The target is a putative DNA-binding protein from Pseudomonadota.

Target sequence: MSTAFESIKRGLQEAIEHAEGHSPPGTRIHRPRPVDVKALRAKVGMTQEQFAARFGFSTATLRHWERGDRTPHGPALVLLNVIERNPTAVIEALSA

Starting nanobody, numbered sequentially along the chain: EVQLVESGGGLVQPGRSLTLSCAASGFISSIIVMTWYRQAPGKQRELVAFIVGRLMAYADSVKGRFTISRDNAKNSIYLQMNSLRPEDTALYYCAAIIEIPGSGGRYYQHWGQGTQVTVSS

Predicted complex (target, then binder):
């Protein structure tokens, strides 16, 4: 049993909680939690360049997020939520 | 609207390989995450693999044997399944998490019809 996969799976599920298949009437839909990117990067002890390179973001985009003049959304926000839940598991998965 | 079409399933002997494909069409720019699930008879649907950004993750039961990949030019994801075992027998689903345009980040999950994989002597 892989603890890393279960952590990553839970992060994905939390990011997409209440996502239902087809959008029938009455389907509950949620917005993924915002992520404080600067705080997350500080938690993992990386420079902007290191964080961007490790997780596949552009450094320019990362700088915009940290300045607050852009907000993460779409695939980037989902990935950030997964990283935030267990950064060690994600780093391990990317290294393997 | 987004459409997902799986293909590549079939009947194979243990130890053989198959490649599943999932082709997306429609408003594909709304797709946030694409995943592979499977459901064996009498069992709950389980997450097999997913890809988001550069992160690729696999269930322990398939790690080392299955590989997920993406071809953005074809709007497709693939599941390469090697060293197939009878317990891999299942209906395999492609699923997509889709952002509703103009909703301020509201998401829903869309499912393909599934493709059957049967591993039997």
């Amino acid at each position: 049993m892989s603890t890393a996969f279960e952590s990553i799976k839970r992060g994905l599920q939390e990011a997409i909680e209440h996502a239902e298949g087809h959008s029938p009437p009455g389907t509950r839909i949620h917005r993924p939690r915002p992520v404080d990117v600067k705080a997350l990067r500080a938690k993992v002890g990386m420079t902007q360049e290191q964080f961007a390179a490790r997780f596949g973001f552009s450094t320019a985009t990362l700088r915009h997020w940290e300045r607050g003049d852009r907000t993460p959304h779409g695939p980037a926000l989902v990935l950030l939520n997964v990283i935030e839940r267990n950064p060690t598991a994600v780093i391990e998965a990317l290294s393997a | 609207e987004v459409q997902l079409v799986e293909s590549g399933g079939g009947l194979v002997q243990p130890g053989r390989s198959l490649t599943l494909s999932c082709a997306a069409s429609g408003f594909i720019s709304s797709i946030i995450v694409m995943t592979w699930y499977r459901q064996a008879p009498g069992k709950q649907r389980e997450l097999v693999a997913f890809i988001v950004g550069r992160l690729m993750a696999y269930a322990d039961s398939v790690k080392g044997r299955f590989t997920i990949s993406r071809d953005n030019a074809k709007n497709s994801i693939y599941l390469q399944m090697n060293s197939l075992r009878p317990e891999d027998t299942a209906l395999y689903y492609c699923a997509a998490i889709i952002e509703i345009p103009g909703s301020g980040g509201r998401y829903y999950q869309h499912w393909g019809q599934g493709t059957q994989v049967t591993v039997s002597s």

Every structure and binding outcome described here is computed, and none is measured.

The first round mutates the binder from S to E at position 30, V to I at position 52 and R to E at position 106. Together these mutations are predicted to boost affinity, and all are carried forward. In CDR2, the larger I52 keeps valine's contacts with target V78 and L79 and also reaches L12. E30 gains a contact with target P75, while position 106 moves from target I29 to R28, whose positive charge suits glutamate. The pose also shifts, so no single mutation can take the credit.

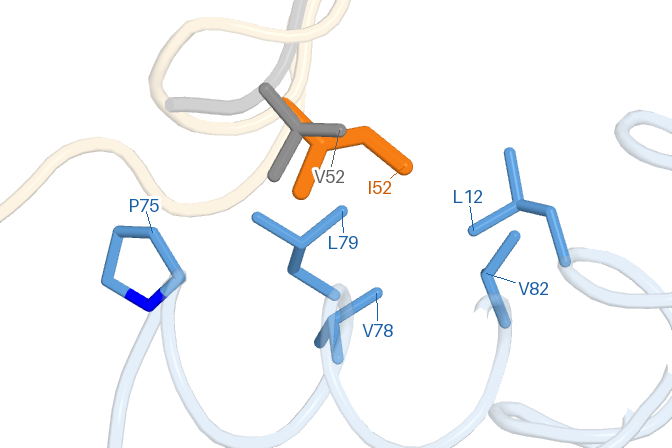
V to I at binder position 52, with the old side chain in gray, the new one in orange and target L12, P75, V78, L79 and V82 in blue. The close-ups each come from a single predicted structure, whose polar contacts are dashed; some don't hold up in repeat predictions, and the text doesn't count them.

The second round changes I to F at position 52 and H to N at position 110. Relative to the best design so far, the pair is predicted to strongly disfavor complex formation. Beforehand, I52 lies among target L12, V78 and L79, and H110 touches target G26. The variant cannot be placed reliably on the target, so crowding by the phenylalanine ring is only a possible explanation.

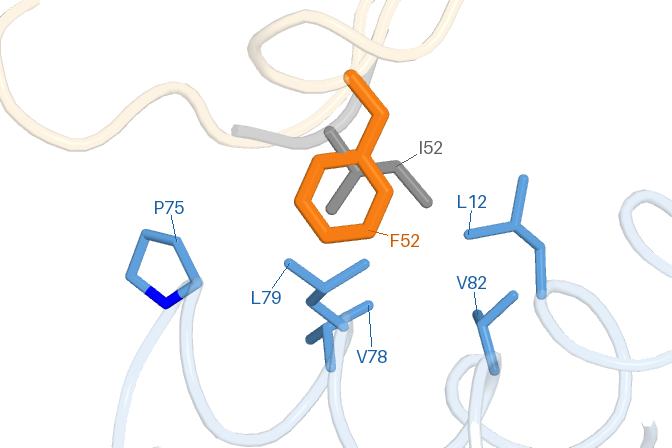
I to F at binder position 52, with target L12, V78 and L79.

With I to M at position 31 and Q to F at position 109 in the third round, predicted binding rises, and both mutations are kept. Position 31 only grazes target P75 in either form. In CDR3, F109 preserves the backbone hydrogen bonds to target G26 and T27 and the packing against I29, while adding contact with S23. The broad ring is the likelier source of the gain, although it is not tested alone.

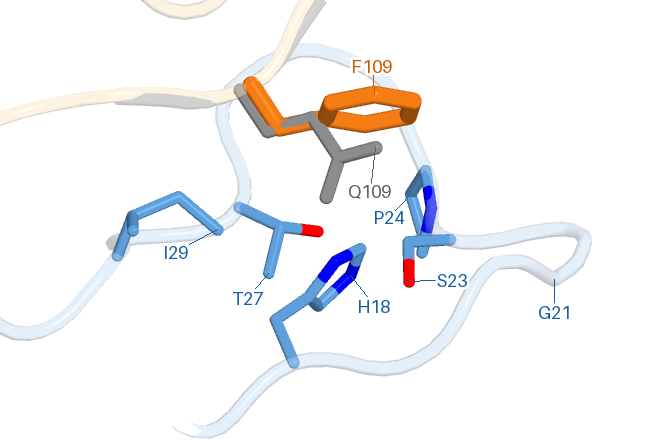
Q to F at binder position 109, with target S23, T27 and I29.

The fourth round introduces A to M at position 57 and F to T at position 109. Binding is expected to decrease sharply relative to the best design so far. M57 extends beyond target F5 to I8 and A93, but T109 gives up the phenylalanine's contacts, including the backbone pairing with target G26 and T27, and engages H30 instead. Binder Y107 also pairs with target H30, which suggests that CDR3 has slipped along the target strand into a less favorable alignment.

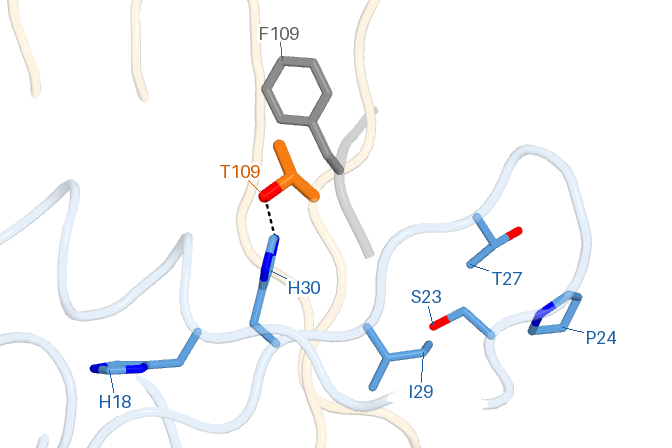
F to T at binder position 109, with target T27, I29 and H30.

Carrying L to Y at position 55 and Y to V at position 108 in the fifth round, the binder forms a far weaker predicted interaction. L55 previously sits among target I8, L79, V90 and L94, and Y108 rests against target R28. No dependable pose emerges for the variant. A bulky ring with a polar tip may fit the aliphatic pocket poorly, and valine may be too short to cover the arginine.

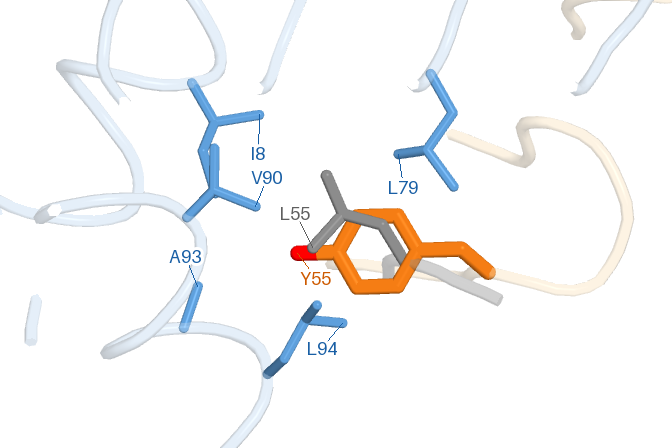
L to Y at binder position 55, with target I8, L79, V90 and L94.

In the sixth round, adding F to L at position 50 and I to F at position 97 is expected to make binding weaker. Whereas F50 spans target F5, I8 and K9, leucine retains only I8. F97 trades target I29 for H30, and binder E30 and I32 lose their respective contacts with target P75 and V78. Thinner coverage of the helix and extra bulk at the base of CDR3 could both contribute.

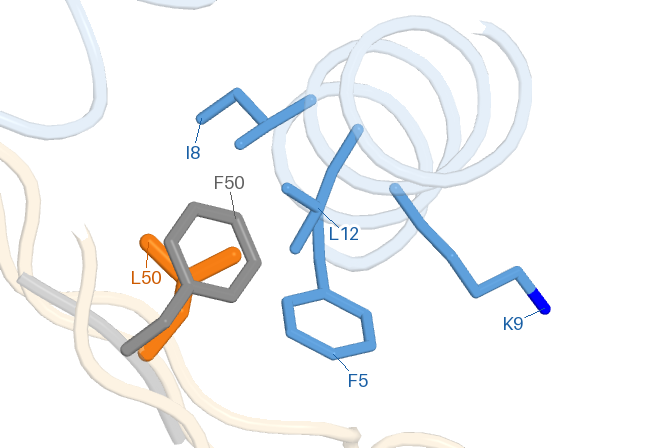
F to L at binder position 50, with target F5, I8, K9 and L12.

The seventh round combines I to L at position 52 with Y to E at position 107. These mutations severely compromise predicted affinity, leaving the binder's placement uncertain. In the best design so far, Y107 pairs with the backbone of target I29, lies against I29 and R31, and hydrogen bonds to the backbone of G74. Glutamate lacks its flat packing surface, and leucine, branched differently from isoleucine, may fit less well against target L12, V78 and L79.

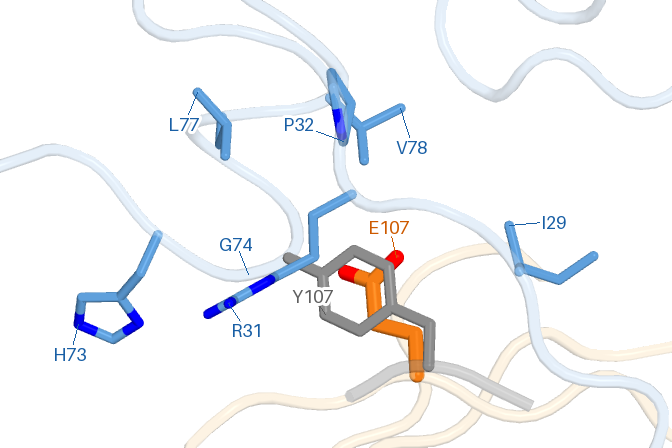
Y to E at binder position 107, laid onto the earlier design's pose, with target I29, R31 and G74.

The eighth round tests E to T at position 30 and L to S at position 55. In the prediction, this pair heavily disfavors complex formation. There is no trustworthy pose from which to read new contacts. A small, polar serine would probably leave the hydrophobic pocket around target I8, L79 and L94 unfilled, although disturbing the contact of E30 with target P75 may also matter.

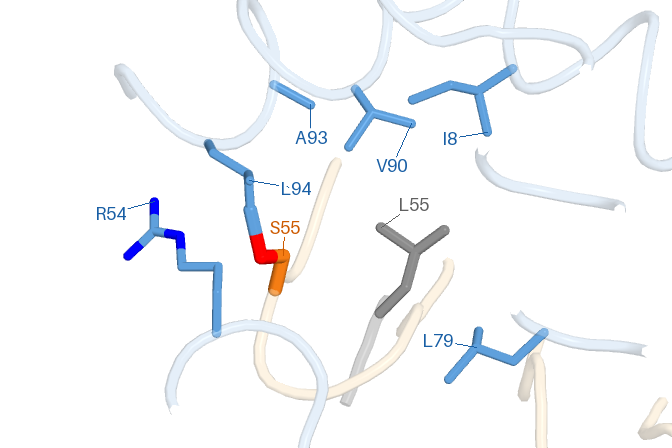
L to S at binder position 55, with target I8, L79, V90 and L94.

With R to Q at position 54 and Y to L at position 58 in the ninth round, predicted binding stays about level, and neither mutation is retained. Q54 keeps arginine's contact with target G56 but loses F55, while position 58 merely brushes target F5 before and after. Elsewhere, binder D60 gains a hydrogen bond to target T3, and binder L55 loses target V90. Neither the charge at 54 nor the ring at 58 appears essential.

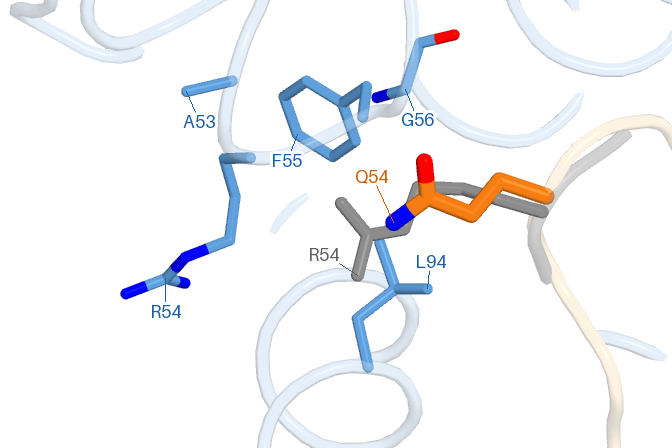
R to Q at binder position 54, with target F55 and G56.

The tenth round brings A to L at position 59 and Y to A at position 107. Binding is expected to drop far below that of the best design so far, and no pose is well supported. Alanine removes the ring that lies on target I29 and R31, while leucine adds bulk where A59 meets target F5. This round alone cannot separate the two effects.

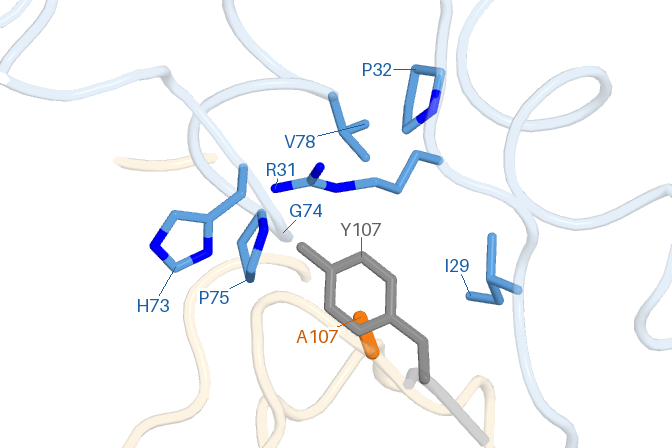
Y to A at binder position 107, with target I29, R31, P32 and G74.

Carrying G to H at position 53 and R to K at position 54 in the eleventh round, the binder forms a stronger predicted interaction, and both mutations go forward. Glycine scarcely reaches target P75, whereas H53 nestles against target F57, P75 and L79 and hydrogen bonds to the backbone of G56. K54 keeps target G56 but loses F55. Histidine, whose ring can both pack and hydrogen bond, plausibly supplies the gain by occupying vacant space, though its effect is not isolated.

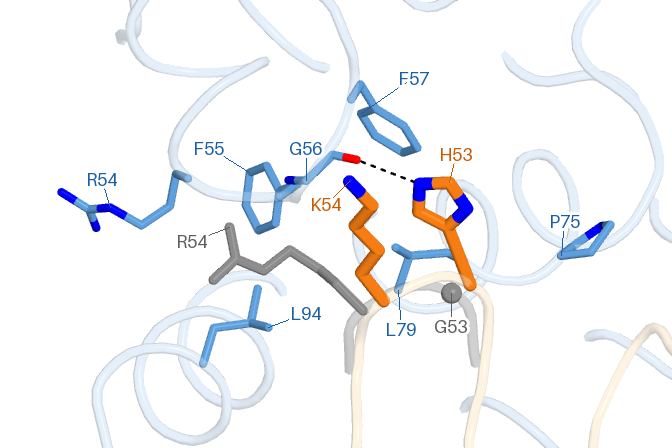
G to H at binder position 53 and R to K at position 54, with target F55, G56, F57, P75 and L79.

In the twelfth round, adding F to P at position 50, Y to W at position 58 and F to V at position 109 is predicted to make binding much weaker. P50 keeps target F5 but loses I8 and K9. V109 preserves the backbone pairing and the contact with target I29, yet no longer reaches H18 or S23. W58 remains marginal to the interface, so the loss of the two phenylalanines is the more evident explanation.

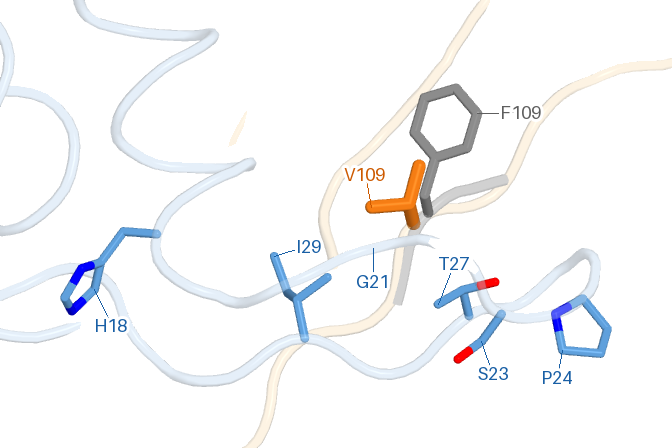
F to V at binder position 109, with target H18, S23, T27 and I29.

The thirteenth round changes I to R at position 52 and Y to F at position 108. The mutations greatly compromise computed affinity, and the complex has no reliable arrangement. F108 removes only a hydroxyl from the ring beside target R28. R52 is the stronger suspect, since it would put a long, charged side chain among the nonpolar target residues L12, V78 and L79.

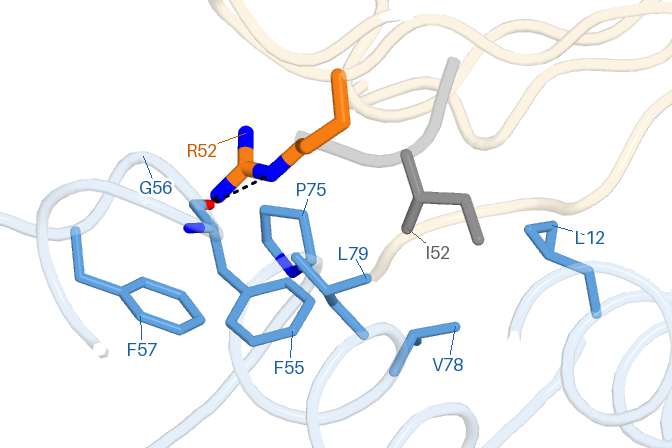
I to R at binder position 52, with target L12, F57, V78 and L79.

The fourteenth round joins E to M at position 30, A to L at position 59 and E to Q at position 106. These seem to leave predicted complex formation essentially unaffected, and they are not carried forward. M30 still touches target P75, and L59 still touches target F5. Q106 loses the salt bridge to target R28, which therefore looks dispensable unless the other mutations compensate. The tolerance of L59 also points to Y107 as the important loss in the tenth round.

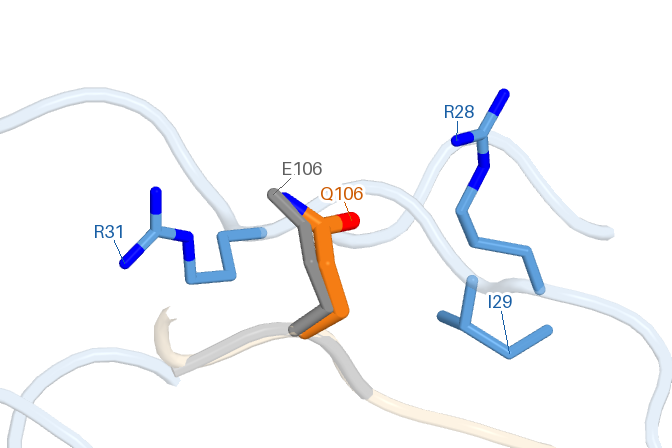
E to Q at binder position 106, with target R28, I29 and R31.

With E to S at position 30 and Y to A at position 107 in the fifteenth round, predicted binding falls steeply. S30 loses target P75 and finds no consistent partner. A107 retains the backbone hydrogen bond with target I29, but the packing against I29 and R31 and the bond to G74 disappear. Backbone pairing alone thus seems insufficient at this position, although serine may share responsibility.

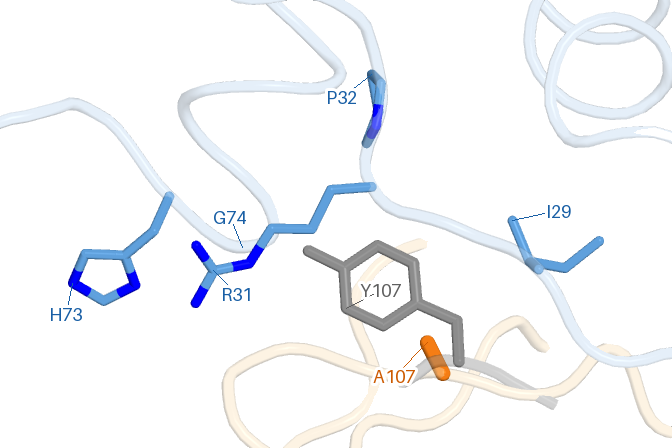
Y to A at binder position 107, with target I29, R31 and G74.

The sixteenth round introduces I to V at position 97 and Y to A at position 108. Binding is expected to decrease greatly relative to the best design so far. V97 keeps target I29 but loses I16, and A108 touches target G26 in place of R28. The neighboring binder residues Y107 and F109 also lose their packing against target I29, suggesting that the smaller side chains loosen this whole stretch of CDR3.

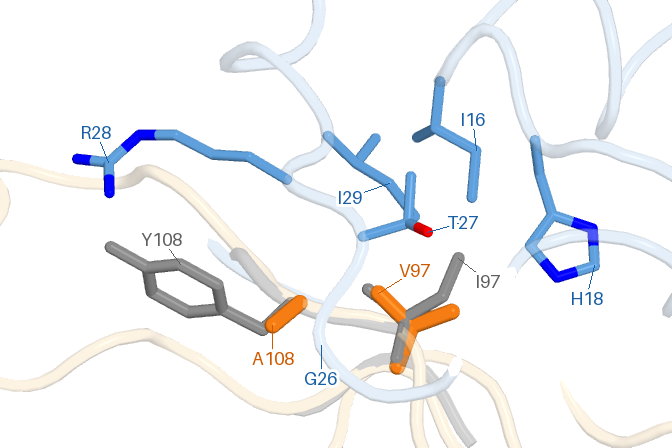
I to V at binder position 97 and Y to A at position 108, with target I16, G26, R28 and I29.

Carrying E to D at position 106 and Y to F at position 107 in the seventeenth round, the binder forms a predicted interaction that roughly matches that of the best design so far, which is kept. D106 preserves the salt bridge to target R28 and adds a hydrogen bond to the backbone of R31. F107 still pairs with target I29 and now lies against P32, G74 and V78, without the hydrogen bond to G74. The aromatic ring apparently matters more than its hydroxyl.

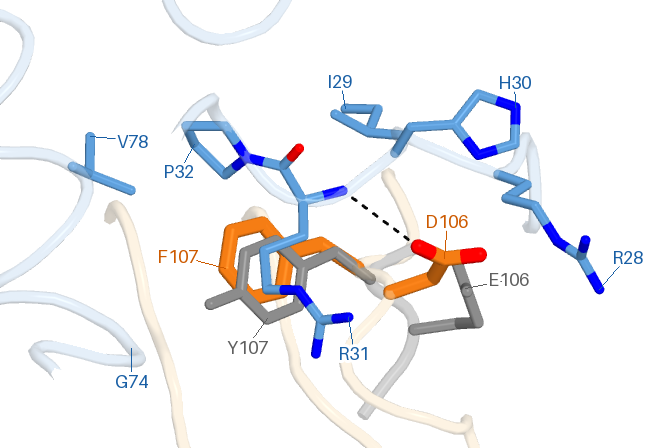
E to D at binder position 106 and Y to F at position 107, with target R28, I29, R31, P32, G74 and V78.

The best design overall comes from the eleventh round and carries E30, M31, I52, H53, K54, E106 and F109. It is predicted to bind far better than the starting nanobody, with moderate confidence in the modelled interface.

Its sequence is: EVQLVESGGGLVQPGRSLTLSCAASGFISEMIVMTWYRQAPGKQRELVAFIIHKLMAYADSVKGRFTISRDNAKNSIYLQMNSLRPEDTALYYCAAIIEIPGSGGEYYFHWGQGTQVTVSS

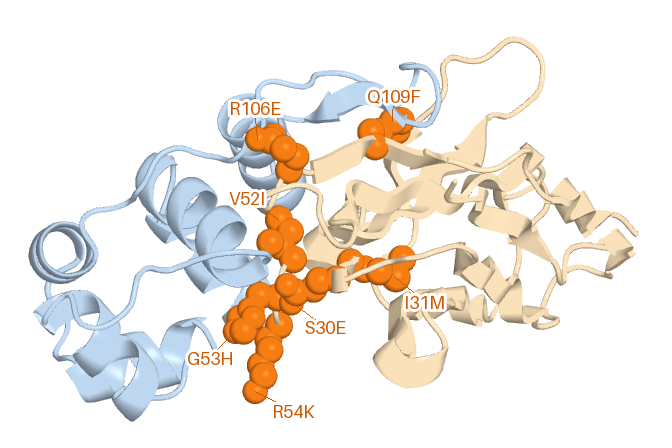
The whole final complex, with the target in pale blue, the binder in pale orange and side chains that differ from the start as orange spheres.

The predictions favor a binder that covers the target's hydrophobic helical surface with closely fitted CDR2 side chains. These are phenylalanine at 50 against target F5, I8 and K9, isoleucine at 52 against L12, V78 and L79, and leucine at 55 against I8, L79 and L94. Histidine at 53 extends this surface and adds a hydrogen bond. They also favor a CDR3 that pairs with the target strand from G26 to I29, supported by isoleucine at 97 and aromatic rings at 107, 108 and 109. Binder positions 54, 58, 59 and 106 appear more permissive, and either glutamate or methionine at 30 reaches target P75.

The predictions argue against shrinking F50, I97 or the CDR3 aromatics, against phenylalanine at 97, against tyrosine or serine at 55, and against phenylalanine, arginine or even leucine at 52. Because every round combines mutations, these preferences remain inferences, but together they suggest that well-matched nonpolar packing and an intact strand pairing count for more than any individual charge.